Student: A tryptophan sits among the aromatic residues lining this site on the target, a peptidylprolyl isomerase. What does an antibody Fv need to fit there?

The target sequence is: MLVQGVTVDIFEHGDREHYPKKNDIIVIHYDGFLLDPTQPDSKGSKVDSSHDRNEPFRTPICVGKVIKGWDEGIPQLSKGSKARLTITPDYGYGSRGFPPVIPPNASLIFDVELLDIK

The starting Fv is: VH: EVQLVQSGAEVKKPGSSVKVSCKASGGIFSDYVYSWVRQAPGQGLEWMGAIDAEDDKTNYAQKFQGRVTITADESTSTAYMELSSLRSEDTAVYYCARRAQDSQVLEYWGQGTLVTVSS VL: NFMLTQPHSVSESPGKTVTISCTRSSGDLGKYGAQWYQQRPGSAPTTVIYENTKRRSGVPDRFSGSIDSSSNSASLTISGLKTEDEADYYCQSNDVMTHDKVFGGGTKLTVL

Here is the predicted structure of the unmutated complex.
């Protein structure tokens, strides 16, 4: 396997039939964290969470609207999947980060649940 | 010291395209992110998208995806915004604005460019 | 994304204090930062407040910004109102997931 900018660990497979493709609108729950190996589950500071808003996130996929780790990781999930995405800085927010929330060169962990594909 | 000087007003017909320029001075051009923000007559500010001049990565608001193209030319220190398939609703003042990569504030703004779309 | 909601207009007499609110529909506004811009008629916007509470250099200290976590809102407070403060005021925040910048609808301040 080539070293990838995103590692996808599926906890719960979905229907194994419907996968996101370019320009689809995904409907997804997520919890995002800075990766910190010294913390339980390597989850450092929280970046963002759709659960905190009590509302799923909706976005087009594979079109550069979200970070590259999502564009390459989420299409590996079928509808209904629950997974963890571990994302390198190059596939995340890079050397610039997203001040003040995400520092430079941060690796990320996202726990996601793909609810629907529109 | 820091200036963003935009191209002049334009009058366009529906269905055509417009390309607005924003020439930057002050600092190193590639150290900044350039946004485009428009304002229809009597309306509020609407962010259209941005380009990071270091790597030319763009980010477009969903509303403008497919119609807007933002580019940067380091050799002339100029950012450009092109909006295609113009409609009368695109009549607005178009602003460029600059931020540092380590900040979220649009610290410097151009003077604005009026684009009028009329049949 | 999220929305930023501002009152359409506010008014107050010279010398008095006015507060302009900006409420974010979802996501912790204080965490992602709130910016405030002033736009006088016929002019480009200029920065007044950034990172919730910081004044841009050259902005009078009678302008201040604050965050109320319980209502998920930002406030721009202008004390000692002057007629030159009459302008439109916009709040702005960011979507970390999409990198979009979002403006509030703007508030017209009238100094009577």
């Amino acid at each position: 396997m080539l070293v990838q900018g995103v590692t996808v660990d599926i906890f719960e497979h979905g229907d194994r039939e419907h996968y996101p493709k370019k320009n689809d609108i995904i409907v997804i729950h997520y919890d995002g964290f800075l990766l910190d190996p010294t913390q339980p589950d390597s989850k450092g500071s929280k970046v963002d969470s759709s659960h905190d808003r009590n509302e799923p996130f909706r976005t087009p996929i594979c079109v550069g609207k979200v970070i590259k780790g999502w564009d390459e990781g989420i299409p590996q999930l079928s509808k209904g999947s629950k997974a963890r995405l571990t994302i390198t800085p190059d596939y995340g927010y890079g050397s610039r980060g997203f001040p003040p929330v995400i520092p430079p060169n941060a690796s990320l962990i996202f726990d996601v649940e793909l609810l629907d594909i529109k | 010291e820091v200036q963003l000087v935009q191209s002049g007003a334009e009058v366009k017909k529906p269905g055509s395209s417009v390309k607005v320029s924003c020439k930057a001075s002050g600092g190193i051009f590639s150290d900044y992110v350039y946004s485009w923000v428009r304002q229809a007559p009597g309306q509020g500010l609407e962010w259209m998208g941005a380009i990071d001049a270091e790597d030319d990565k763009t980010n477009y608001a969903q509303k403008f995806q497919g119609r807007v193209t933002i580019t940067a030319d380091e050799s002339t220190s100029t950012a450009y915004m092109e909006l295609s398939s113009l409609r009368s609703e695109d009549t607005a003042v178009y602003y460029c604005a600059r931020r540092a990569q380590d900040s979220q504030v649009l610290e410097y703004w151009g003077q604005g460019t009026l684009v009028t779309v009329s049949s | 994304n999220f929305m930023l909601t501002q009152p359409h207009s506010v008014s107050e007499s010279p010398g008095k204090t006015v507060t302009i609110s900006c409420t974010r529909s979802s996501g912790d506004l204080g965490k992602y930062g709130a910016q405030w811009y002033q736009q006088r008629p016929g002019s480009a916007p200029t920065t007044v407040i950034y990172e919730n509470t910081k004044r841009r250099s050259g902005v009078p200290d009678r302008f201040s910004g604050s965050i109320d976590s319980s209502s998920n809102s930002a406030s721009l407070t202008i004390s000692g109102l002057k007629t030159e403060d009459e302008a439109d005021y916009y709040c702005q925040s960011n979507d970390v997931m999409t990198h979009d910048k979002v403006f509030g609808g703007g508030t017209k301040l009238t100094v009577l």

Tutor: Every structure and every effect on binding here is computed, not measured. Numbering runs sequentially along each chain, and antibody residues are marked VH or VL. Each variant is compared with the reference, the best design so far.

Student: What about VH Val33→Ile + VL Ser26→Tyr? The valine, in CDR-H1, has no stable contact, while the serine, in CDR-L1, rests against target Arg53.

Tutor: This variant is predicted to bind better and becomes the reference. The tyrosine lies against target Arg53 and hydrogen-bonds to it, the isoleucine makes no lasting contact, and VH Gln101 gains a hydrogen bond to target Arg96. Tyrosine's reach may help, but neither edit can be credited alone.

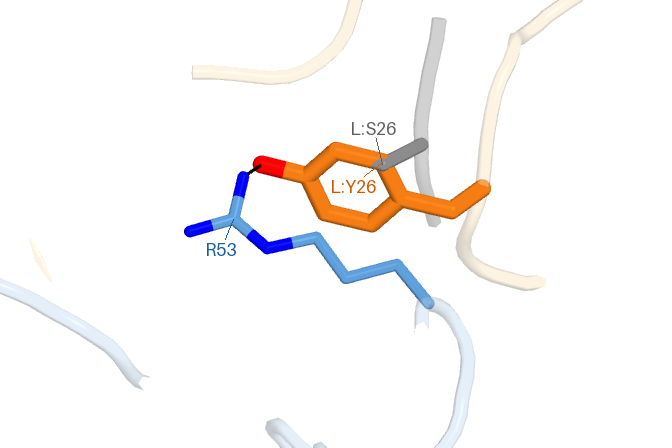
VL Ser26→Tyr beside target Arg53, with the old side chain gray, the new one orange and the target's residues blue. In every panel, a dashed line is a polar contact in that particular model; the text counts only contacts that most of the models share.

Student: In CDR-L3, VL Val96 nestles among target Val47, Asp48, Tyr93, Phe98 and Ile102. What does VL Val96→Phe do?

Tutor: It is predicted to bind far worse. The ring also reaches target Val101, but the salt bridge from VH Asp52 to target Arg96 goes, along with hydrogen bonds to target Pro99 and Arg53. The extra bulk probably shifts the antibody's seating.

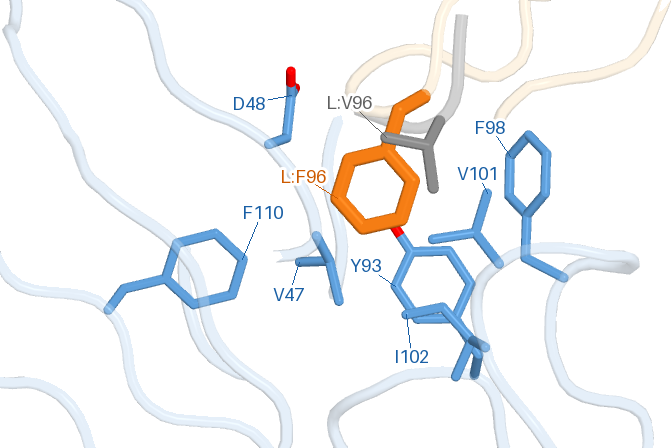
VL Val96→Phe among target Val47, Asp48, Tyr93, Phe98, Val101 and Ile102.

Student: And VL His99→Phe, in the same loop? The histidine touches target Tyr93 and Phe98.

Tutor: Predicted binding is better, so this edit joins the reference. Phenylalanine keeps both aromatic neighbors and adds target Val66 and Ile67. A nonpolar ring likely suits this greasy patch more than polar histidine does.

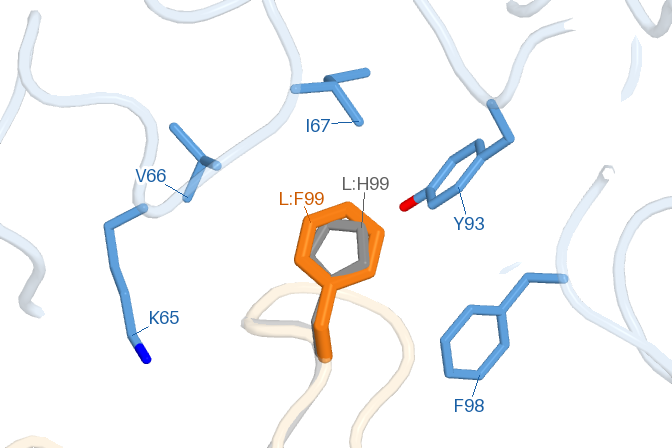
VL His99→Phe with target Lys65, Val66, Ile67, Tyr93 and Phe98.

Student: How about VH Asp52→Ile + VL Met97→Gly? The CDR-H2 aspartate forms a salt bridge with target Arg96. The CDR-L3 methionine meets target Tyr30, Asp48, Phe57, Phe110 and that tryptophan, Trp70.

Tutor: The pair is predicted to bind far worse. Isoleucine touches target Arg96 without pairing its charge, though VH Asp55 picks up a salt bridge there. Glycine only grazes the site. I suspect the emptied aromatic pocket, but the two effects cannot be separated.

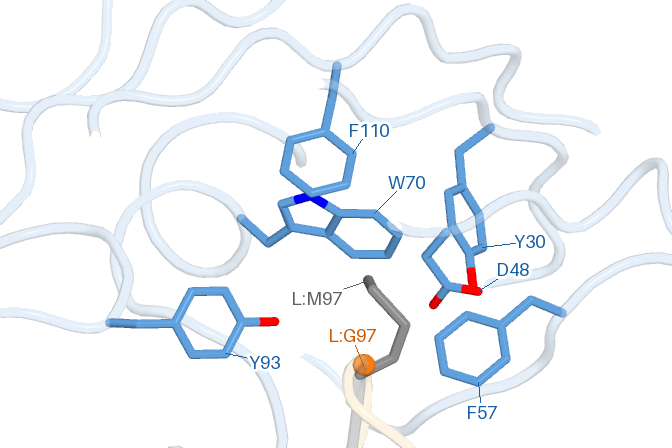
VL Met97→Gly with target Tyr30, Phe57, Trp70 and Phe110.

Student: Next door, VL Thr98 leans on target Phe57 and Lys65. What happens with VL Thr98→Val?

Tutor: Predicted binding is about the same, and the reference stands. Valine has a similar shape and keeps both contacts, which suggests the hydroxyl contributes little.

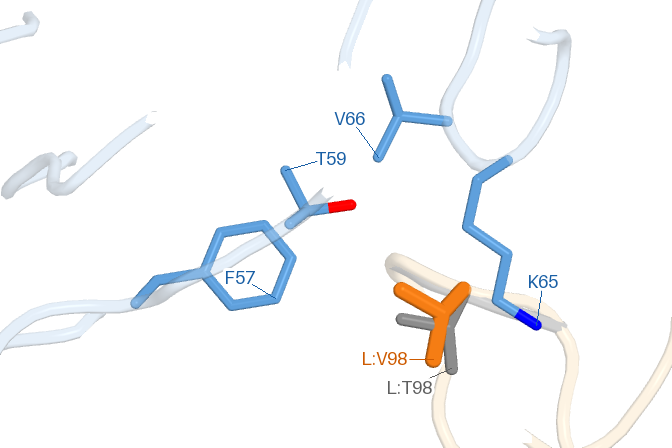
VL Thr98→Val near target Phe57, Thr59, Lys65 and Val66.

Student: What of VL Asn94→Val, where the CDR-L3 asparagine contacts target Phe98?

Tutor: The prediction hardly moves, so asparagine stays. Valine meets the same ring, and this contact seems not to depend on polarity.

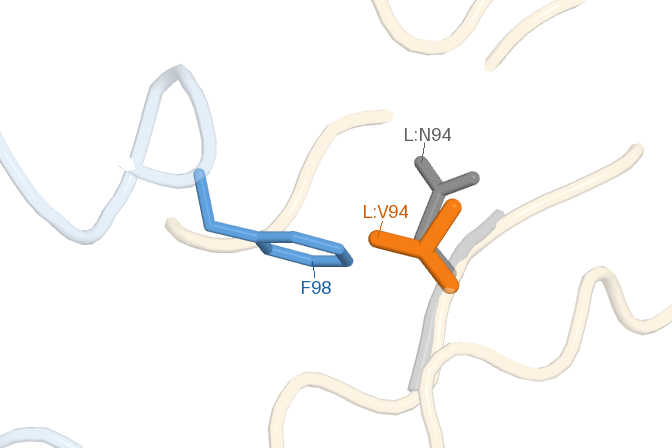
VL Asn94→Val beside target Phe98.

Student: VH Glu54, in CDR-H2, has its own salt bridge to target Arg96. How does VH Glu54→Trp fare?

Tutor: It is predicted to bind about as well, and is not kept. The tryptophan merely brushes the arginine. That bridge may be dispensable because VH Asp52 still offers a countercharge.

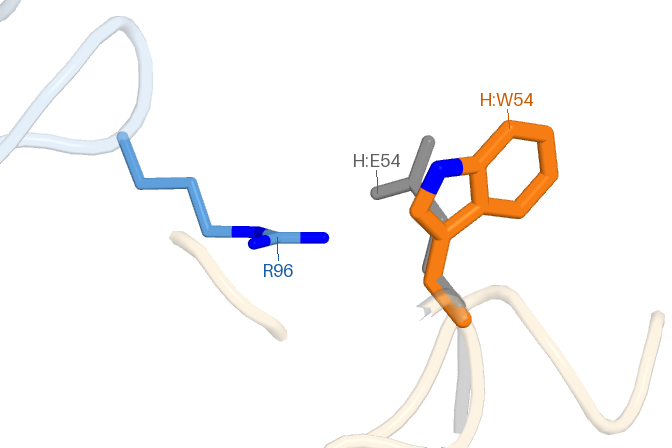
VH Glu54→Trp beside target Arg96.

Student: In CDR-H3, consider VH Asp102→Asn + VH Gln104→Tyr. The aspartate skims target Pro99, while the glutamine touches target Phe98 and hydrogen-bonds to that proline's backbone.

Tutor: This variant is predicted to bind worse. The asparagine has no settled contact, and the tyrosine lies against both target residues without the hydrogen bond. VL Val96 also loses target Val47 and Ile102. The missing bond could be responsible, though either edit may contribute.

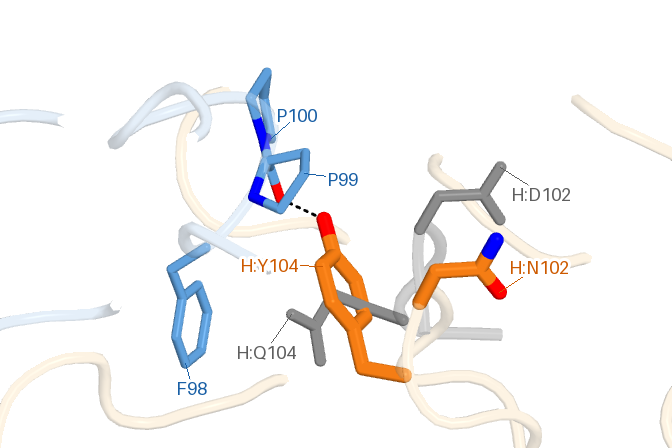
VH Asp102→Asn + VH Gln104→Tyr with target Phe98, Pro99 and Pro100.

Student: And VL Tyr32→Phe? This CDR-L1 tyrosine hydrogen-bonds to target Asp48 and the backbone of target Val47, and touches target Val101.

Tutor: Predicted binding is essentially unchanged, so the reference keeps tyrosine. Phenylalanine gives up the hydrogen bonds but sits against target Asp48 and Val101. The ring apparently matters more than its hydroxyl.

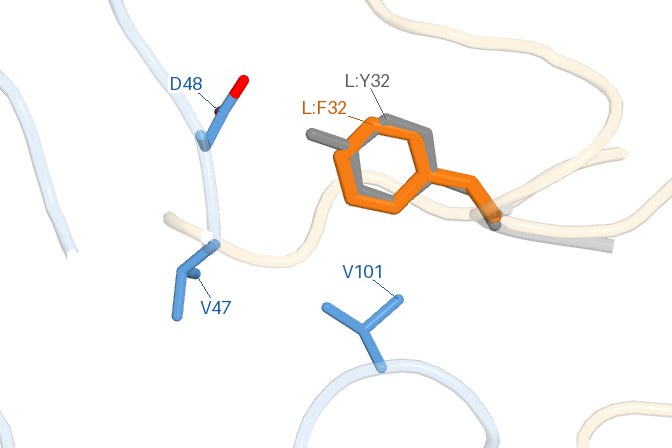
VL Tyr32→Phe with target Val47, Asp48 and Val101.

Student: Back in CDR-L3, what about VL Asp95→Leu + VL Thr98→Gln? The aspartate lies near the like charge of target Asp48, and the threonine touches target Phe57 and Lys65.

Tutor: Together they give worse predicted binding. Leucine just grazes target Phe98, while glutamine keeps the threonine's contacts and hydrogen-bonds to target Thr59. Contacts around target Arg96 rearrange, VL Val96 loses target Val47, and VL Lys31 loses target Val101. Those losses may outweigh the relief of repulsion, but neither edit can be singled out.

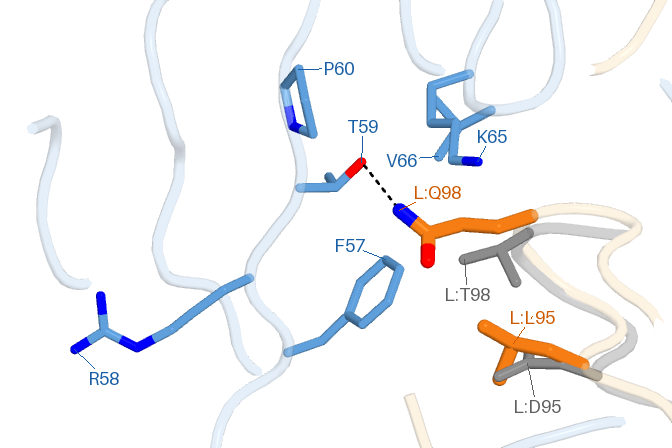
VL Asp95→Leu + VL Thr98→Gln with target Phe57, Thr59 and Lys65.

Student: VL Asp100, also in CDR-L3, forms a salt bridge with target Lys65. What does VL Asp100→Asn give?

Tutor: A variant predicted to bind worse. Asparagine holds no stable contact, VL Met97 loses target Phe57, and VL Thr98 loses target Lys65. Since the shape barely changes, the charge probably helps anchor this loop.

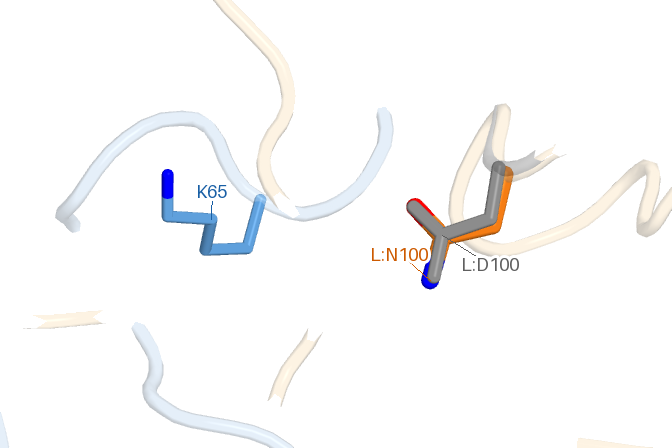
VL Asp100→Asn beside target Lys65.

Student: And VH Lys57→Asn, in CDR-H2, where the lysine has no consistent partner?

Tutor: There is no real change in predicted binding, and lysine stays. Asparagine finds no partner either, which may be why.

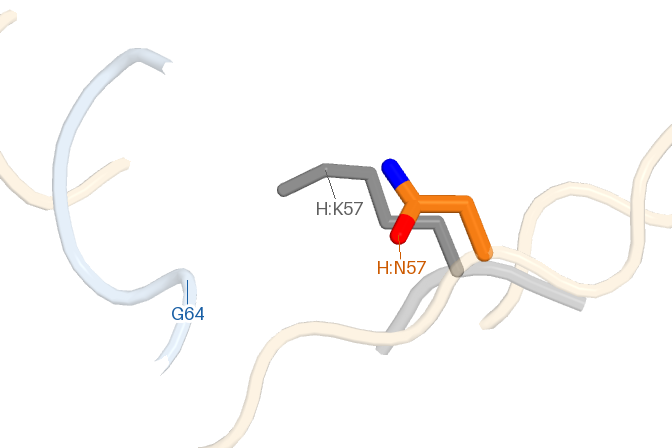
VH Lys57→Asn near target Gly64.

Student: VL Phe99 now contacts target Val66, Ile67, Tyr93 and Phe98. How does VL Phe99→Tyr compare?

Tutor: It is predicted to bind worse. Like histidine, tyrosine touches only target Tyr93 and Phe98. A polar group seems unwelcome beside the target's valine and isoleucine, so the reference retains phenylalanine.

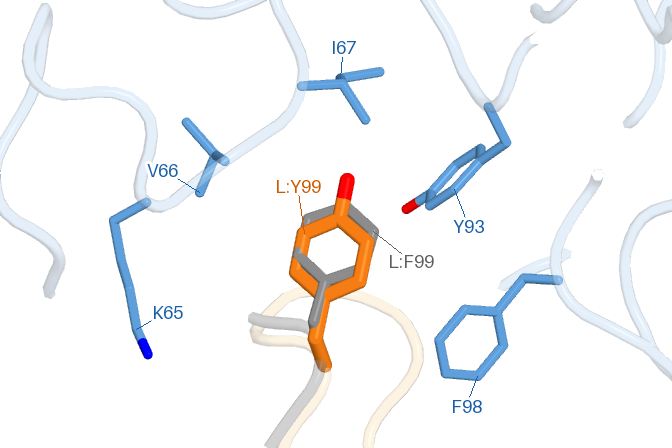
VL Phe99→Tyr with target Val66, Ile67, Tyr93 and Phe98.

Student: What about VL Val96→Trp? The valine still sits among target Val47, Asp48, Tyr93, Phe98 and Ile102.

Tutor: Predicted binding is worse. Tryptophan adds target Val101 and Phe110 and a hydrogen bond to target Asp48, but VL Lys31 loses target Val101 and VL Met97 loses target Asp48. Both large rings tried here seem to displace other contacts, although size alone does not explain why phenylalanine costs more.

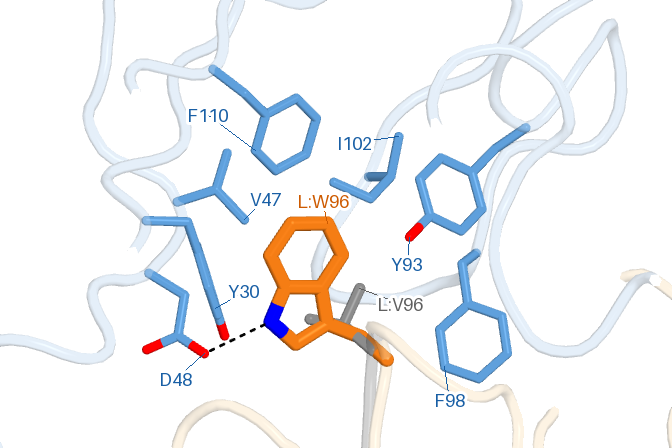
VL Val96→Trp among target Val47, Asp48, Tyr93, Phe98, Ile102 and Phe110.

Student: VH Gln101, in CDR-H3, rests against target Arg96. What happens with VH Gln101→Glu?

Tutor: This variant is predicted to bind better and becomes the reference. The glutamate has no persistent contact, so direct pairing does not explain it. Elsewhere, VH Ile33 now touches target Arg96, VH Asp31 makes a backbone hydrogen bond to it, and VH Lys57 bonds to the backbone of target Gly64. Extra negative charge near the arginine may help from a distance.

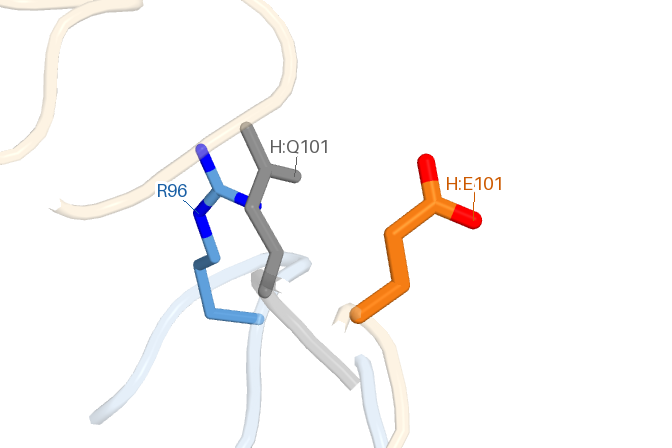
VH Gln101→Glu near target Arg96.

Student: And VL Tyr26→Arg? In this reference, the tyrosine lies against target Arg53.

Tutor: Predicted binding stays level, so tyrosine remains. The arginine forms a salt bridge with target Glu55 instead, while VH Lys57 loses its bond to target Gly64. It looks like an even exchange.

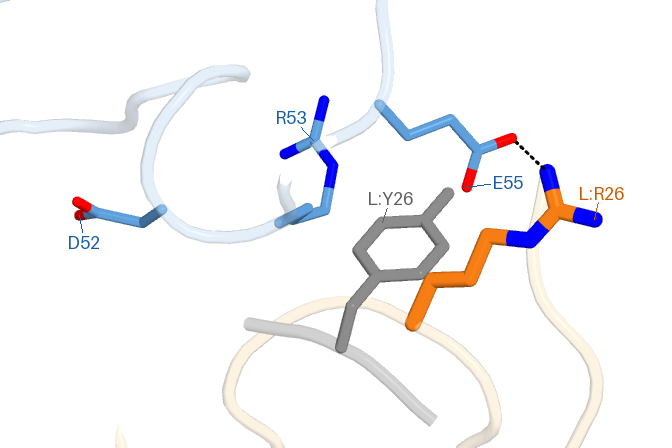
VL Tyr26→Arg with target Asp52, Arg53 and Glu55.

Student: Which design comes out best overall?

Tutor: The one carrying VH Val33→Ile + VH Gln101→Glu + VL Ser26→Tyr + VL His99→Phe. It is predicted to bind far better than the start, and its interface is modelled with confidence.

Its sequence is: VH: EVQLVQSGAEVKKPGSSVKVSCKASGGIFSDYIYSWVRQAPGQGLEWMGAIDAEDDKTNYAQKFQGRVTITADESTSTAYMELSSLRSEDTAVYYCARRAEDSQVLEYWGQGTLVTVSS VL: NFMLTQPHSVSESPGKTVTISCTRSYGDLGKYGAQWYQQRPGSAPTTVIYENTKRRSGVPDRFSGSIDSSSNSASLTISGLKTEDEADYYCQSNDVMTFDKVFGGGTKLTVL

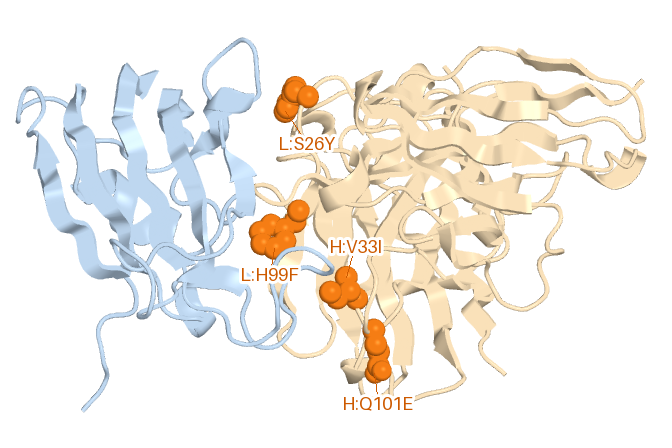
The whole final complex, with the target pale blue, the antibody pale orange and the side chains that differ from the start as orange spheres.

Student: So what does this target want from a binder?

Tutor: The predictions favor a CDR-L3 that fits the hydrophobic site without crowding it. That means compact VL Val96, nonpolar VL Phe99, and negatively charged VL Asp100 against target Lys65. It probably also means a long nonpolar side chain like VL Met97 reaching target Trp70.

Around that core, they favor acidic residues near target Arg96, including VH Glu101. VH Asp52 and the hydrogen bond from VH Gln104 look worth keeping, though the evidence for them, as for the methionine, comes from paired edits. VL positions 26, 32, 94 and 98 and VH positions 54 and 57 each tolerate an alternative.

They disfavor large rings at VL 96, polar rings at VL 99 and loss of the charge at VL 100. A side chain that gains contacts can still lower predicted binding when other residues lose theirs.